# Fitting a nanobody to the ribonuclease P protein

A phenylalanine on one of the target's helices stands out at this site, offering an aromatic surface on a protein rich in arginine and lysine. The target is the protein component of ribonuclease P, the enzyme that trims precursor tRNAs, here from sulfur-oxidizing symbionts.

Target sequence: MIIKPFRRTQRLLTAADYQRVFKKPLRSVDSSFMVLARKNSGGCARLGLAIAKKQLKRAVDRNRVKRVIRESFRQQAELLQGYDFVVLARRDTQQHNNDKLTASLERHWRKLTQPASNQPDKTNTDHQRS

Starting nanobody (VHH): EVQLVESGGGLVQPGGSLTLSCAASGFIDDILIMAWYRQAPGKKRELVAGILSDGNTFYMDSVKGRFTISRDNAKNSVYLQMNSLRAEDTAVYYCATLSALYGSVQTITEEDYLWGQGTLVTVSS

Predicted complex (target, then binder):
């Protein structure tokens, strides 16, 4: 039995990777995050972050949120295979503790990787907080 | 609602420069992604450059090194500096942002973007 550790944290730093994700992404949004995803060529999952000073003014807060995202991504490595992700922090992230942020990310990961997630919005536009 | 207004288009000779501006007004608290698209006559609209809320940028290959996207959060504005312009850069340039509406997962289409009205750039002798 040989289990190789996977390097699960990768950044979407090349223009081609960003172009591909932003051209036609899947999108999942809650009060903490907007998460964009795009199928890749079947390789390991890759991750890009956008955690800005405008949303999170203190560097310690930005570093905390980055760490939570990277750890959640790493723990879900097998679920996330075959996808590239960009996680953008929204203003309300600083109001949530690590457990709430982790729960939010796990929900996003599952929704974005379900087979039906490639379907258009079937019923209505969800444009309000409820 | 958010409104986007582009400006700065015009006629320029090959090798010349232009700066496009896009000002956002209305509800802007959570604009996380701003982008420039262009549409040449008879062609589909294509992504030119984008900028994330943290300042990370990306460009289509044909404009890399010639175009620079930047953002002024205090003015809620995005700029596209276009240098070394070529005839093939002739197009209507649109500013766009991706909506951050809450909701279920969905494939993003052009209808999920908020678009400006466009500004024409013509590169010719």
């Amino acid at each position: 039995m040989i289990i190789k550790p996977f390097r699960r944290t990768q950044r979407l730093l090349t223009a081609a990777d960003y172009q591909r994700v932003f051209k036609k992404p899947l999108r999942s949004v809650d009060s903490s995050f907007m998460v964009l995803a795009r199928k890749n060529s079947g390789g390991c999952a890759r991750l890009g972050l956008a955690i800005a000073k405008k949303q999170l003014k203190r560097a310690v807060d930005r570093n905390r949120v980055k760490r939570v995202i990277r750890e959640s991504f790493r723990q879900q490595a097998e679920l996330l295979q075959g996808y590239d992700f960009v996680v953008l922090a929204r203003r309300d992230t600083q109001q949530h503790n690590n457990d709430k942020l982790t729960a939010s990310l796990e929900r996003h990961w599952r929704k974005l990787t379900q087979p039906a997630s490639n379907q258009p919005d079937k019923t209505n536009t969800d444009h309000q907080r409820s | 609602e958010v409104q986007l207004v582009e400006s700065g288009g015009g006629l320029v000779q090959p090798g010349g420069s232009l700066t496009l501006s896009c000002a956002a007004s209305g509800f802007i608290d959570d604009i996380l992604i701003m982008a420039w698209y262009r549409q040449a006559p008879g062609k589909k609209r294509e992504l030119v450059a984008g900028i994330l809320s943290d300042g990370n940028t990306f460009y289509m290959d044909s404009v890399k090194g010639r175009f620079t996207i930047s953002r002024d959060n205090a003015k809620n504005s995005v700029y596209l500096q276009m240098n070394s312009l070529r005839a093939e850069d002739t197009a209507v340039y649109y500013c766009a942002t991706l909506s951050a509406l809450y909701g279920s997962v969905q494939t993003i289409t052009e209808e999920d973007y908020l678009w400006g009205q466009g500004t024409l750039v013509t590169v010719s002798s």

All structures and outcomes here are computed, so "better" and "poorer" reflect predictions rather than measured affinities. Numbering is sequential along each chain, with no antibody scheme.

That phenylalanine is target F22, initially covered by binder I33, L52 and F58. Binder L32 rests against target M34, Q55 and L88, while CDR3 runs alongside the target strand containing R27.

## 1. D30E/S104N

With D30E/S104N, computed binding stays about level, and the starting design remains the running best. In CDR1, E30 keeps the salt bridge to target R90 but loses the packing against it. In CDR3, N104 only grazes the target, much as serine does.

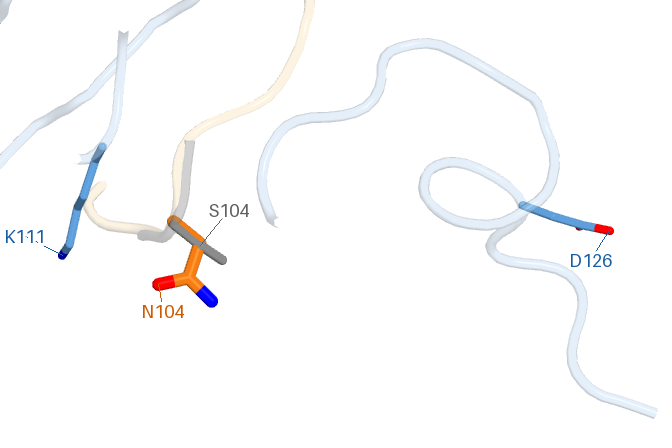
Binder S104N near target K111 and D126, with the old side chain gray, the new one orange and target residues blue. In every panel, a dashed line is a polar contact in that particular model; the discussion ignores those that don't recur across predictions.

## 2. Y102S

Y102S makes no real difference to predicted binding and is not kept. This CDR3 tyrosine lies against target D30, S31, R90 and R129, whereas serine hardly reaches the surface. The ring's packing appears dispensable.

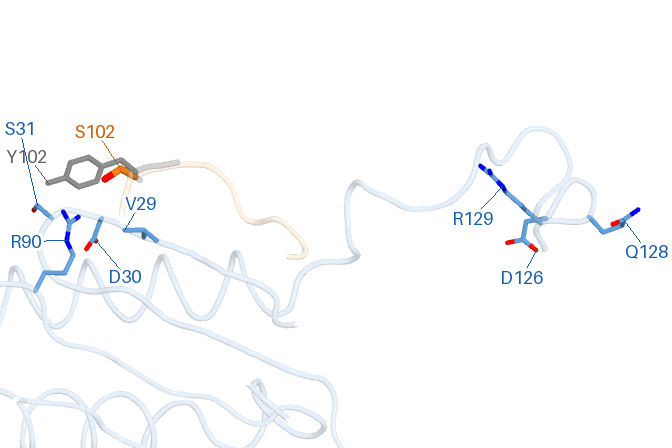
Binder Y102S with target residues including V29, D30, S31 and R90.

## 3. Y102L/T107S

The modelled interface holds steady with Y102L/T107S, so neither mutation carries forward. Leucine covers a smaller patch, target V29 and D30. Further along CDR3, S107 gives up threonine's contact with target K24 and its hydrogen bond to the N118 backbone. Gains elsewhere, including a hydrogen bond from binder Q106 to target R27, may compensate.

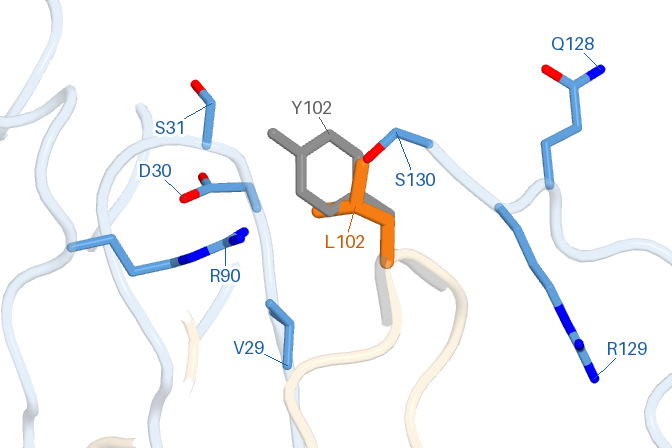
Binder Y102L beside target V29, D30, S31 and R90.

## 4. V105N

V105N is about as good a predicted binder as the running best, which stays. This CDR3 position loses its packing against target S28, K111, L112 and S117. Meanwhile binder A100 meets target R90 and the binder's G103 backbone bonds to target R27, suggesting that the loop can adjust.

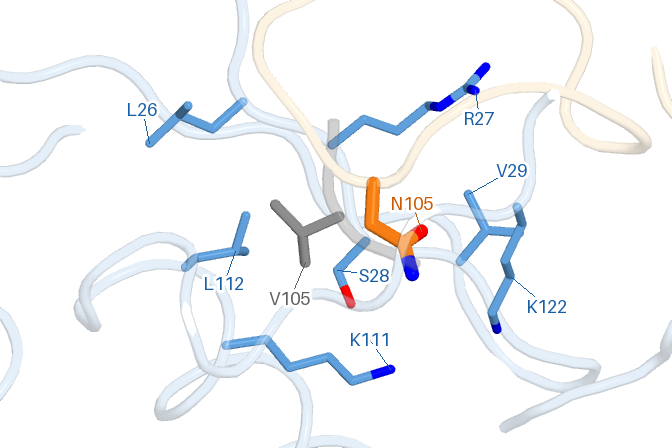
Binder V105N among target R27, S28, K111 and L112.

## 5. A100E

Computed binding is essentially unchanged by A100E, which is dropped. Alanine in CDR3 makes only glancing contact, while glutamate lies against target R90 and forms a salt bridge. The contacts do not explain why this brings no gain.

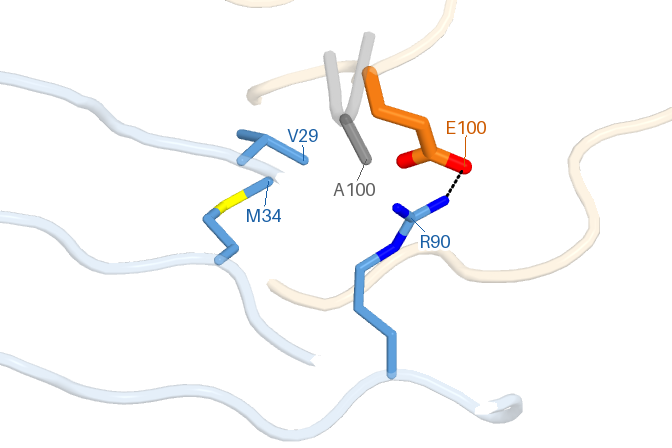
Binder A100E with target V29, M34 and R90.

## 6. Y102D

Y102D leaves the modelled interface about where it was and is set aside. Aspartate loses the tyrosine's packing and merely brushes target V29. Despite its negative charge, it forms no salt bridge with target R90.

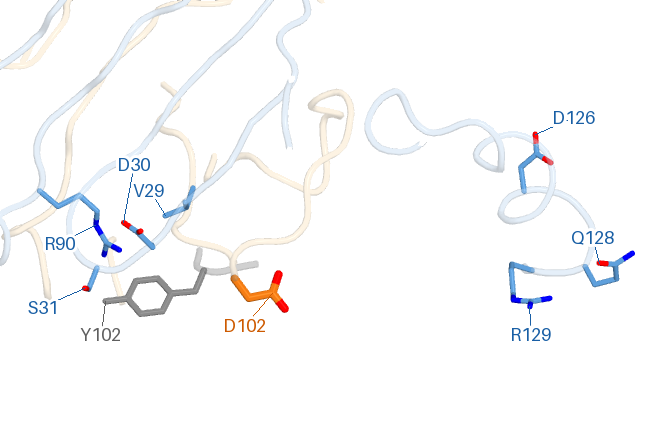
Binder Y102D near target V29, D30, S31 and R90.

## 7. D54T

Computed binding goes down sharply with D54T, so aspartate stays. In CDR2, D54 sits against target A50 and A52. Threonine keeps both and adds target I51, but binder L52 loses its contact with A50. Its branched shape may disturb the local fit, or the lost charge may matter on this basic target.

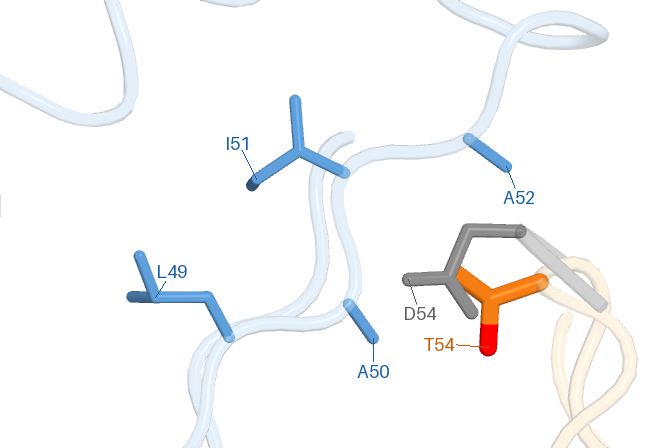
Binder D54T against target L49, A50, I51 and A52.

## 8. D54M

D54M is a far poorer predicted binder and is rejected. The complex cannot be modelled reliably, so there are no new contacts to interpret. Like threonine, methionine removes a compact, negatively charged side chain beside target A50 and A52, a possible shared cause.

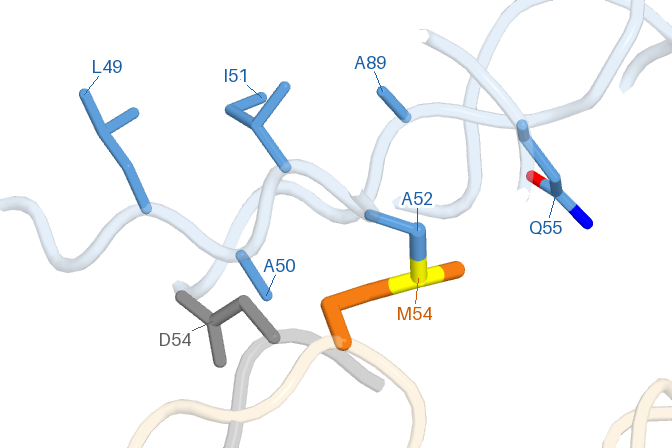
Binder D54M with target L49 through A52, Q55 and A89.

## 9. L101D

L101D has little effect on computed binding and is not retained. Both side chains only skim the target from CDR3, leucine near V29 and T125, aspartate near R27 and V29. New contacts from binder L47 and F58 to target Q19 and A15, respectively, bring no net benefit.

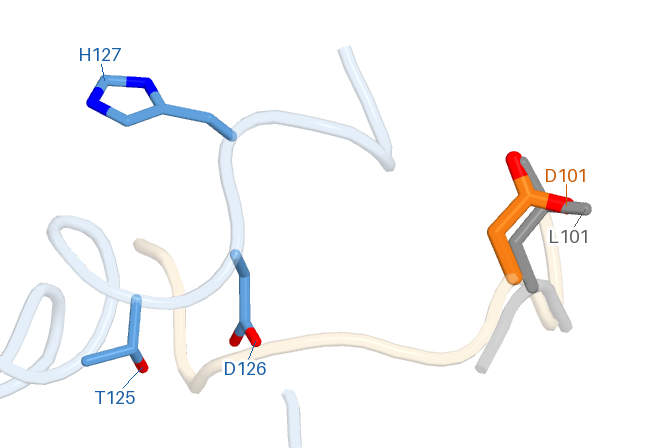
Binder L101D near target T125, D126 and H127.

## 10. Q106N

The modelled interface improves with Q106N, which becomes the running best. In CDR3, Q106 pairs backbone to backbone with target R27, whereas the shorter asparagine only lightly touches target P25, L26 and R27 in this model. These contacts do not account for the improvement.

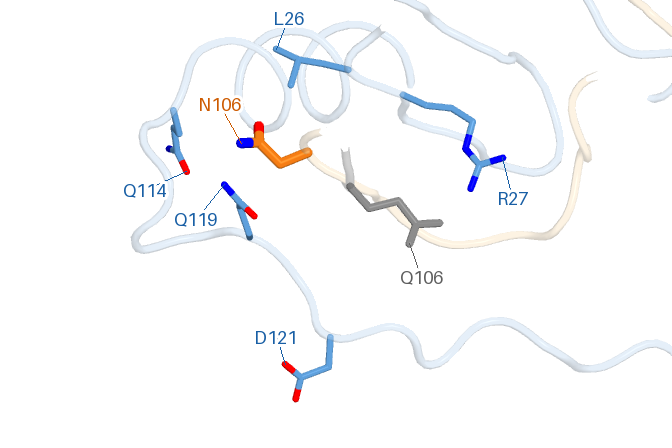
Binder Q106N with target L26, R27, Q114, Q119 and D121.

## 11. D54T

Added to Q106N, D54T makes computed binding go down and is discarded. Threonine again picks up target I51 while binder L52 loses target A50. A new hydrogen bond from binder S53 to target Q55 is apparently not enough to compensate.

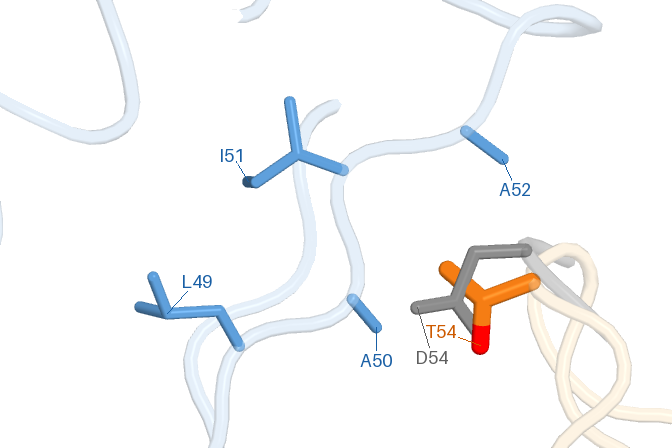
Binder D54T beside target L49, A50, I51 and A52.

## 12. Y102E

Y102E gives a better predicted binder and joins Q106N in the running best. Glutamate preserves contact with target D30 and S31, adds V29, bonds to the S31 backbone and forms a salt bridge with target R90. Serine, leucine and aspartate brought no gain in earlier variants, so charge combined with reach is a plausible explanation, although those variants lacked Q106N.

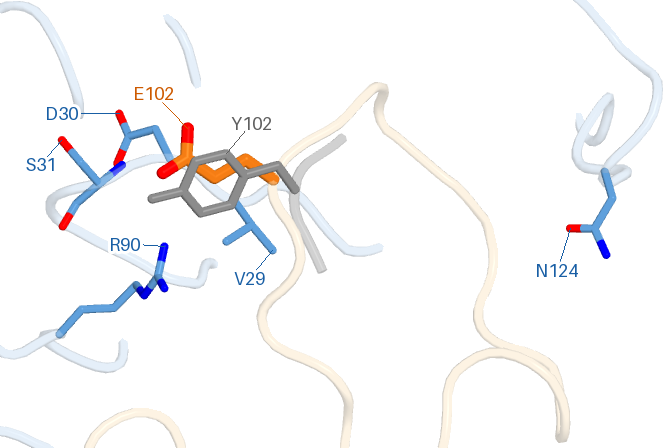
Binder Y102E among target V29, D30, S31 and R90.

## 13. L32N/D54T

The modelled interface deteriorates severely with L32N/D54T, and both are rejected. In CDR1, N32 keeps target L88 and bonds to the A89 backbone but loses M34 and Q55. T54 still meets target A50, while binder L98, N106 and D112 lose interactions with target R27. This variant alone cannot divide the blame between its mutations.

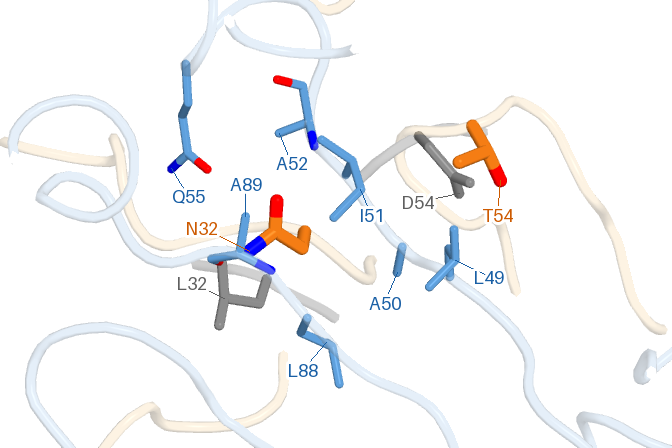
Binder L32N/D54T with target L49 through A52, Q55, L88 and A89.

## 14. L32N

L32N alone sends computed binding steeply down, so leucine stays. Of leucine's target partners, M34, Q55 and L88, asparagine retains only L88, and binder L98 also loses M34. A polar amide probably suits this largely hydrophobic patch poorly, and the large loss evidently does not require D54T.

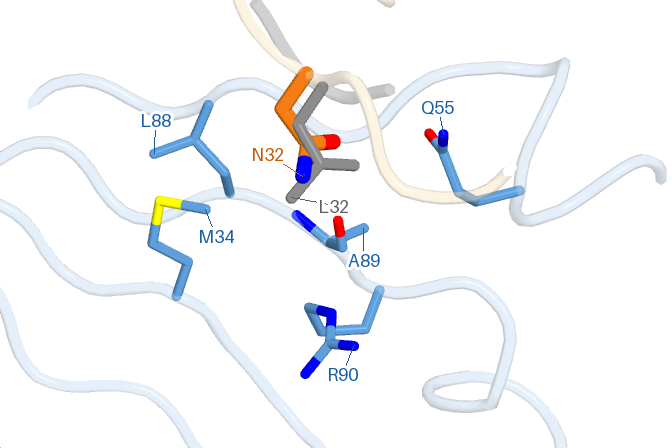
Binder L32N facing target M34, Q55, L88, A89 and R90.

## 15. N106G/I108V

Computed binding goes up with N106G/I108V, and both enter the running best. Before the change, N106 is modelled with backbone pairing and a further hydrogen bond to target R27; glycine keeps the pairing. V108 preserves isoleucine's contacts with target P25 and R27.

The gains lie nearby: binder G103 and S104 now pair with the backbone of target V29, and S104 bonds to target R27, although binder E102 loses its V29 contact and S31 hydrogen bond. Glycine's flexibility may help CDR3 settle along the strand, but neither mutation is tested alone.

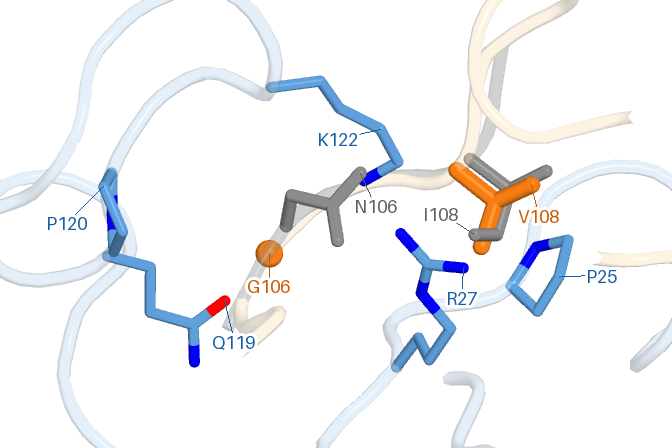
Binder N106G/I108V near target P25, R27, Q119, P120 and K122.

## 16. L32F/E102D

L32F/E102D is a much poorer predicted binder and is not kept. Phenylalanine retains leucine's partners and adds target A89 and R90, yet binder I33 loses target L88 and binder L52 loses target A50. D102 keeps the salt bridge to target R90 but no longer lies against D30 and S31. Crowding by the ring, the shorter acid, or both could be responsible.

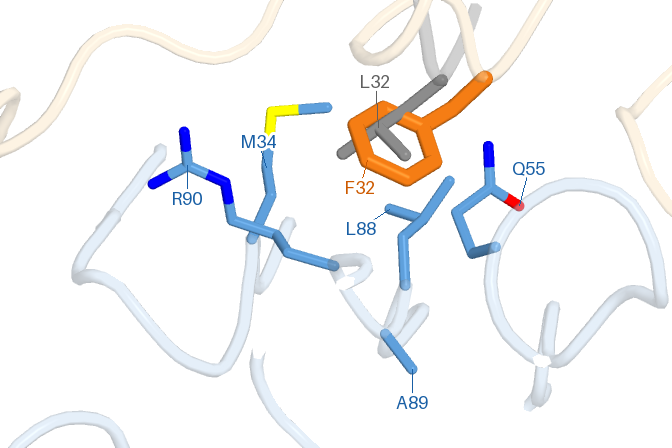
Binder L32F against target M34, Q55, L88, A89 and R90.

## 17. L32N

On the updated running best, L32N makes the modelled interface deteriorate and is rejected. Asparagine bonds to the target's A89 backbone but again gives up M34 and Q55, while binder I33 loses target L88. The hydrogen bond seems a poor exchange for leucine's packing.

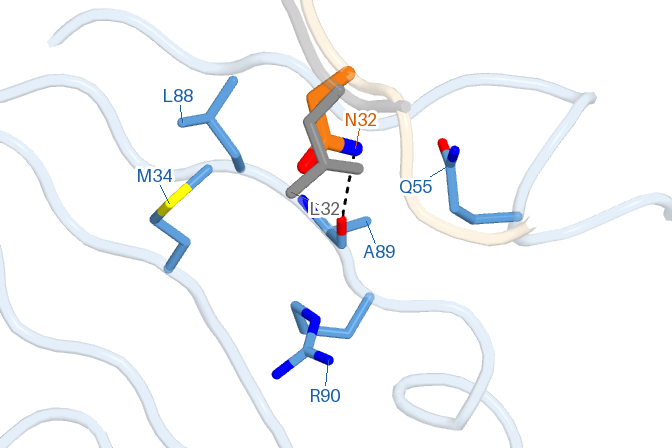
Binder L32N with target M34, Q55, L88, A89 and R90.

## The overall best and what the target wants

Variant 15 is the overall best, carrying Y102E/Q106G/I108V relative to the start. It is a far better predicted binder than the starting design, with a confidently modelled interface.

Final sequence: EVQLVESGGGLVQPGGSLTLSCAASGFIDDILIMAWYRQAPGKKRELVAGILSDGNTFYMDSVKGRFTISRDNAKNSVYLQMNSLRAEDTAVYYCATLSALEGSVGTVTEEDYLWGQGTLVTVSS

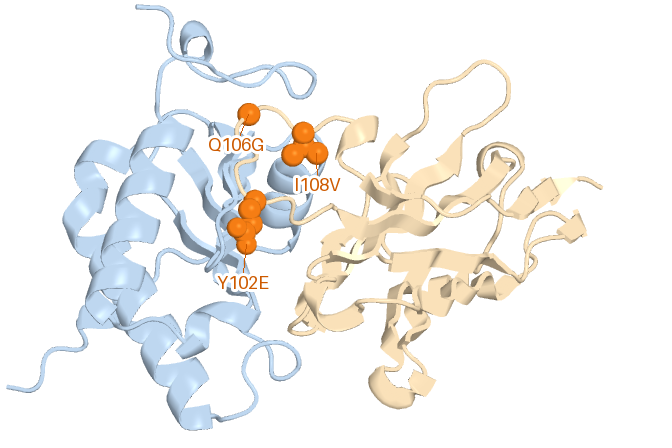
The whole final complex, with the target pale blue, the binder pale orange and side chains that differ from the start as orange spheres.

The predictions favor a hydrophobic center. Binder I33, L47, L52 and F58 surround target F22, though none is mutated here. At binder position 32, leucine suits target M34 and L88. Avoid asparagine there, and treat phenylalanine cautiously, since it is tested only with E102D. Keep aspartate at binder position 54 beside target A50, where threonine and methionine both lower computed binding.

In CDR3, the models favor backbone pairing with target P25, R27 and V29, with glycine at 106 and valine at 108 as a combination. They also favor glutamate at 102, which joins binder D30 in pairing with target R90. The substitutions tried at binder positions 100, 101 and 105 make little difference. Avoid judging a mutation by its own new contacts alone: several poorer predicted binders gain a contact at the mutated position while neighboring hydrophobic residues lose theirs.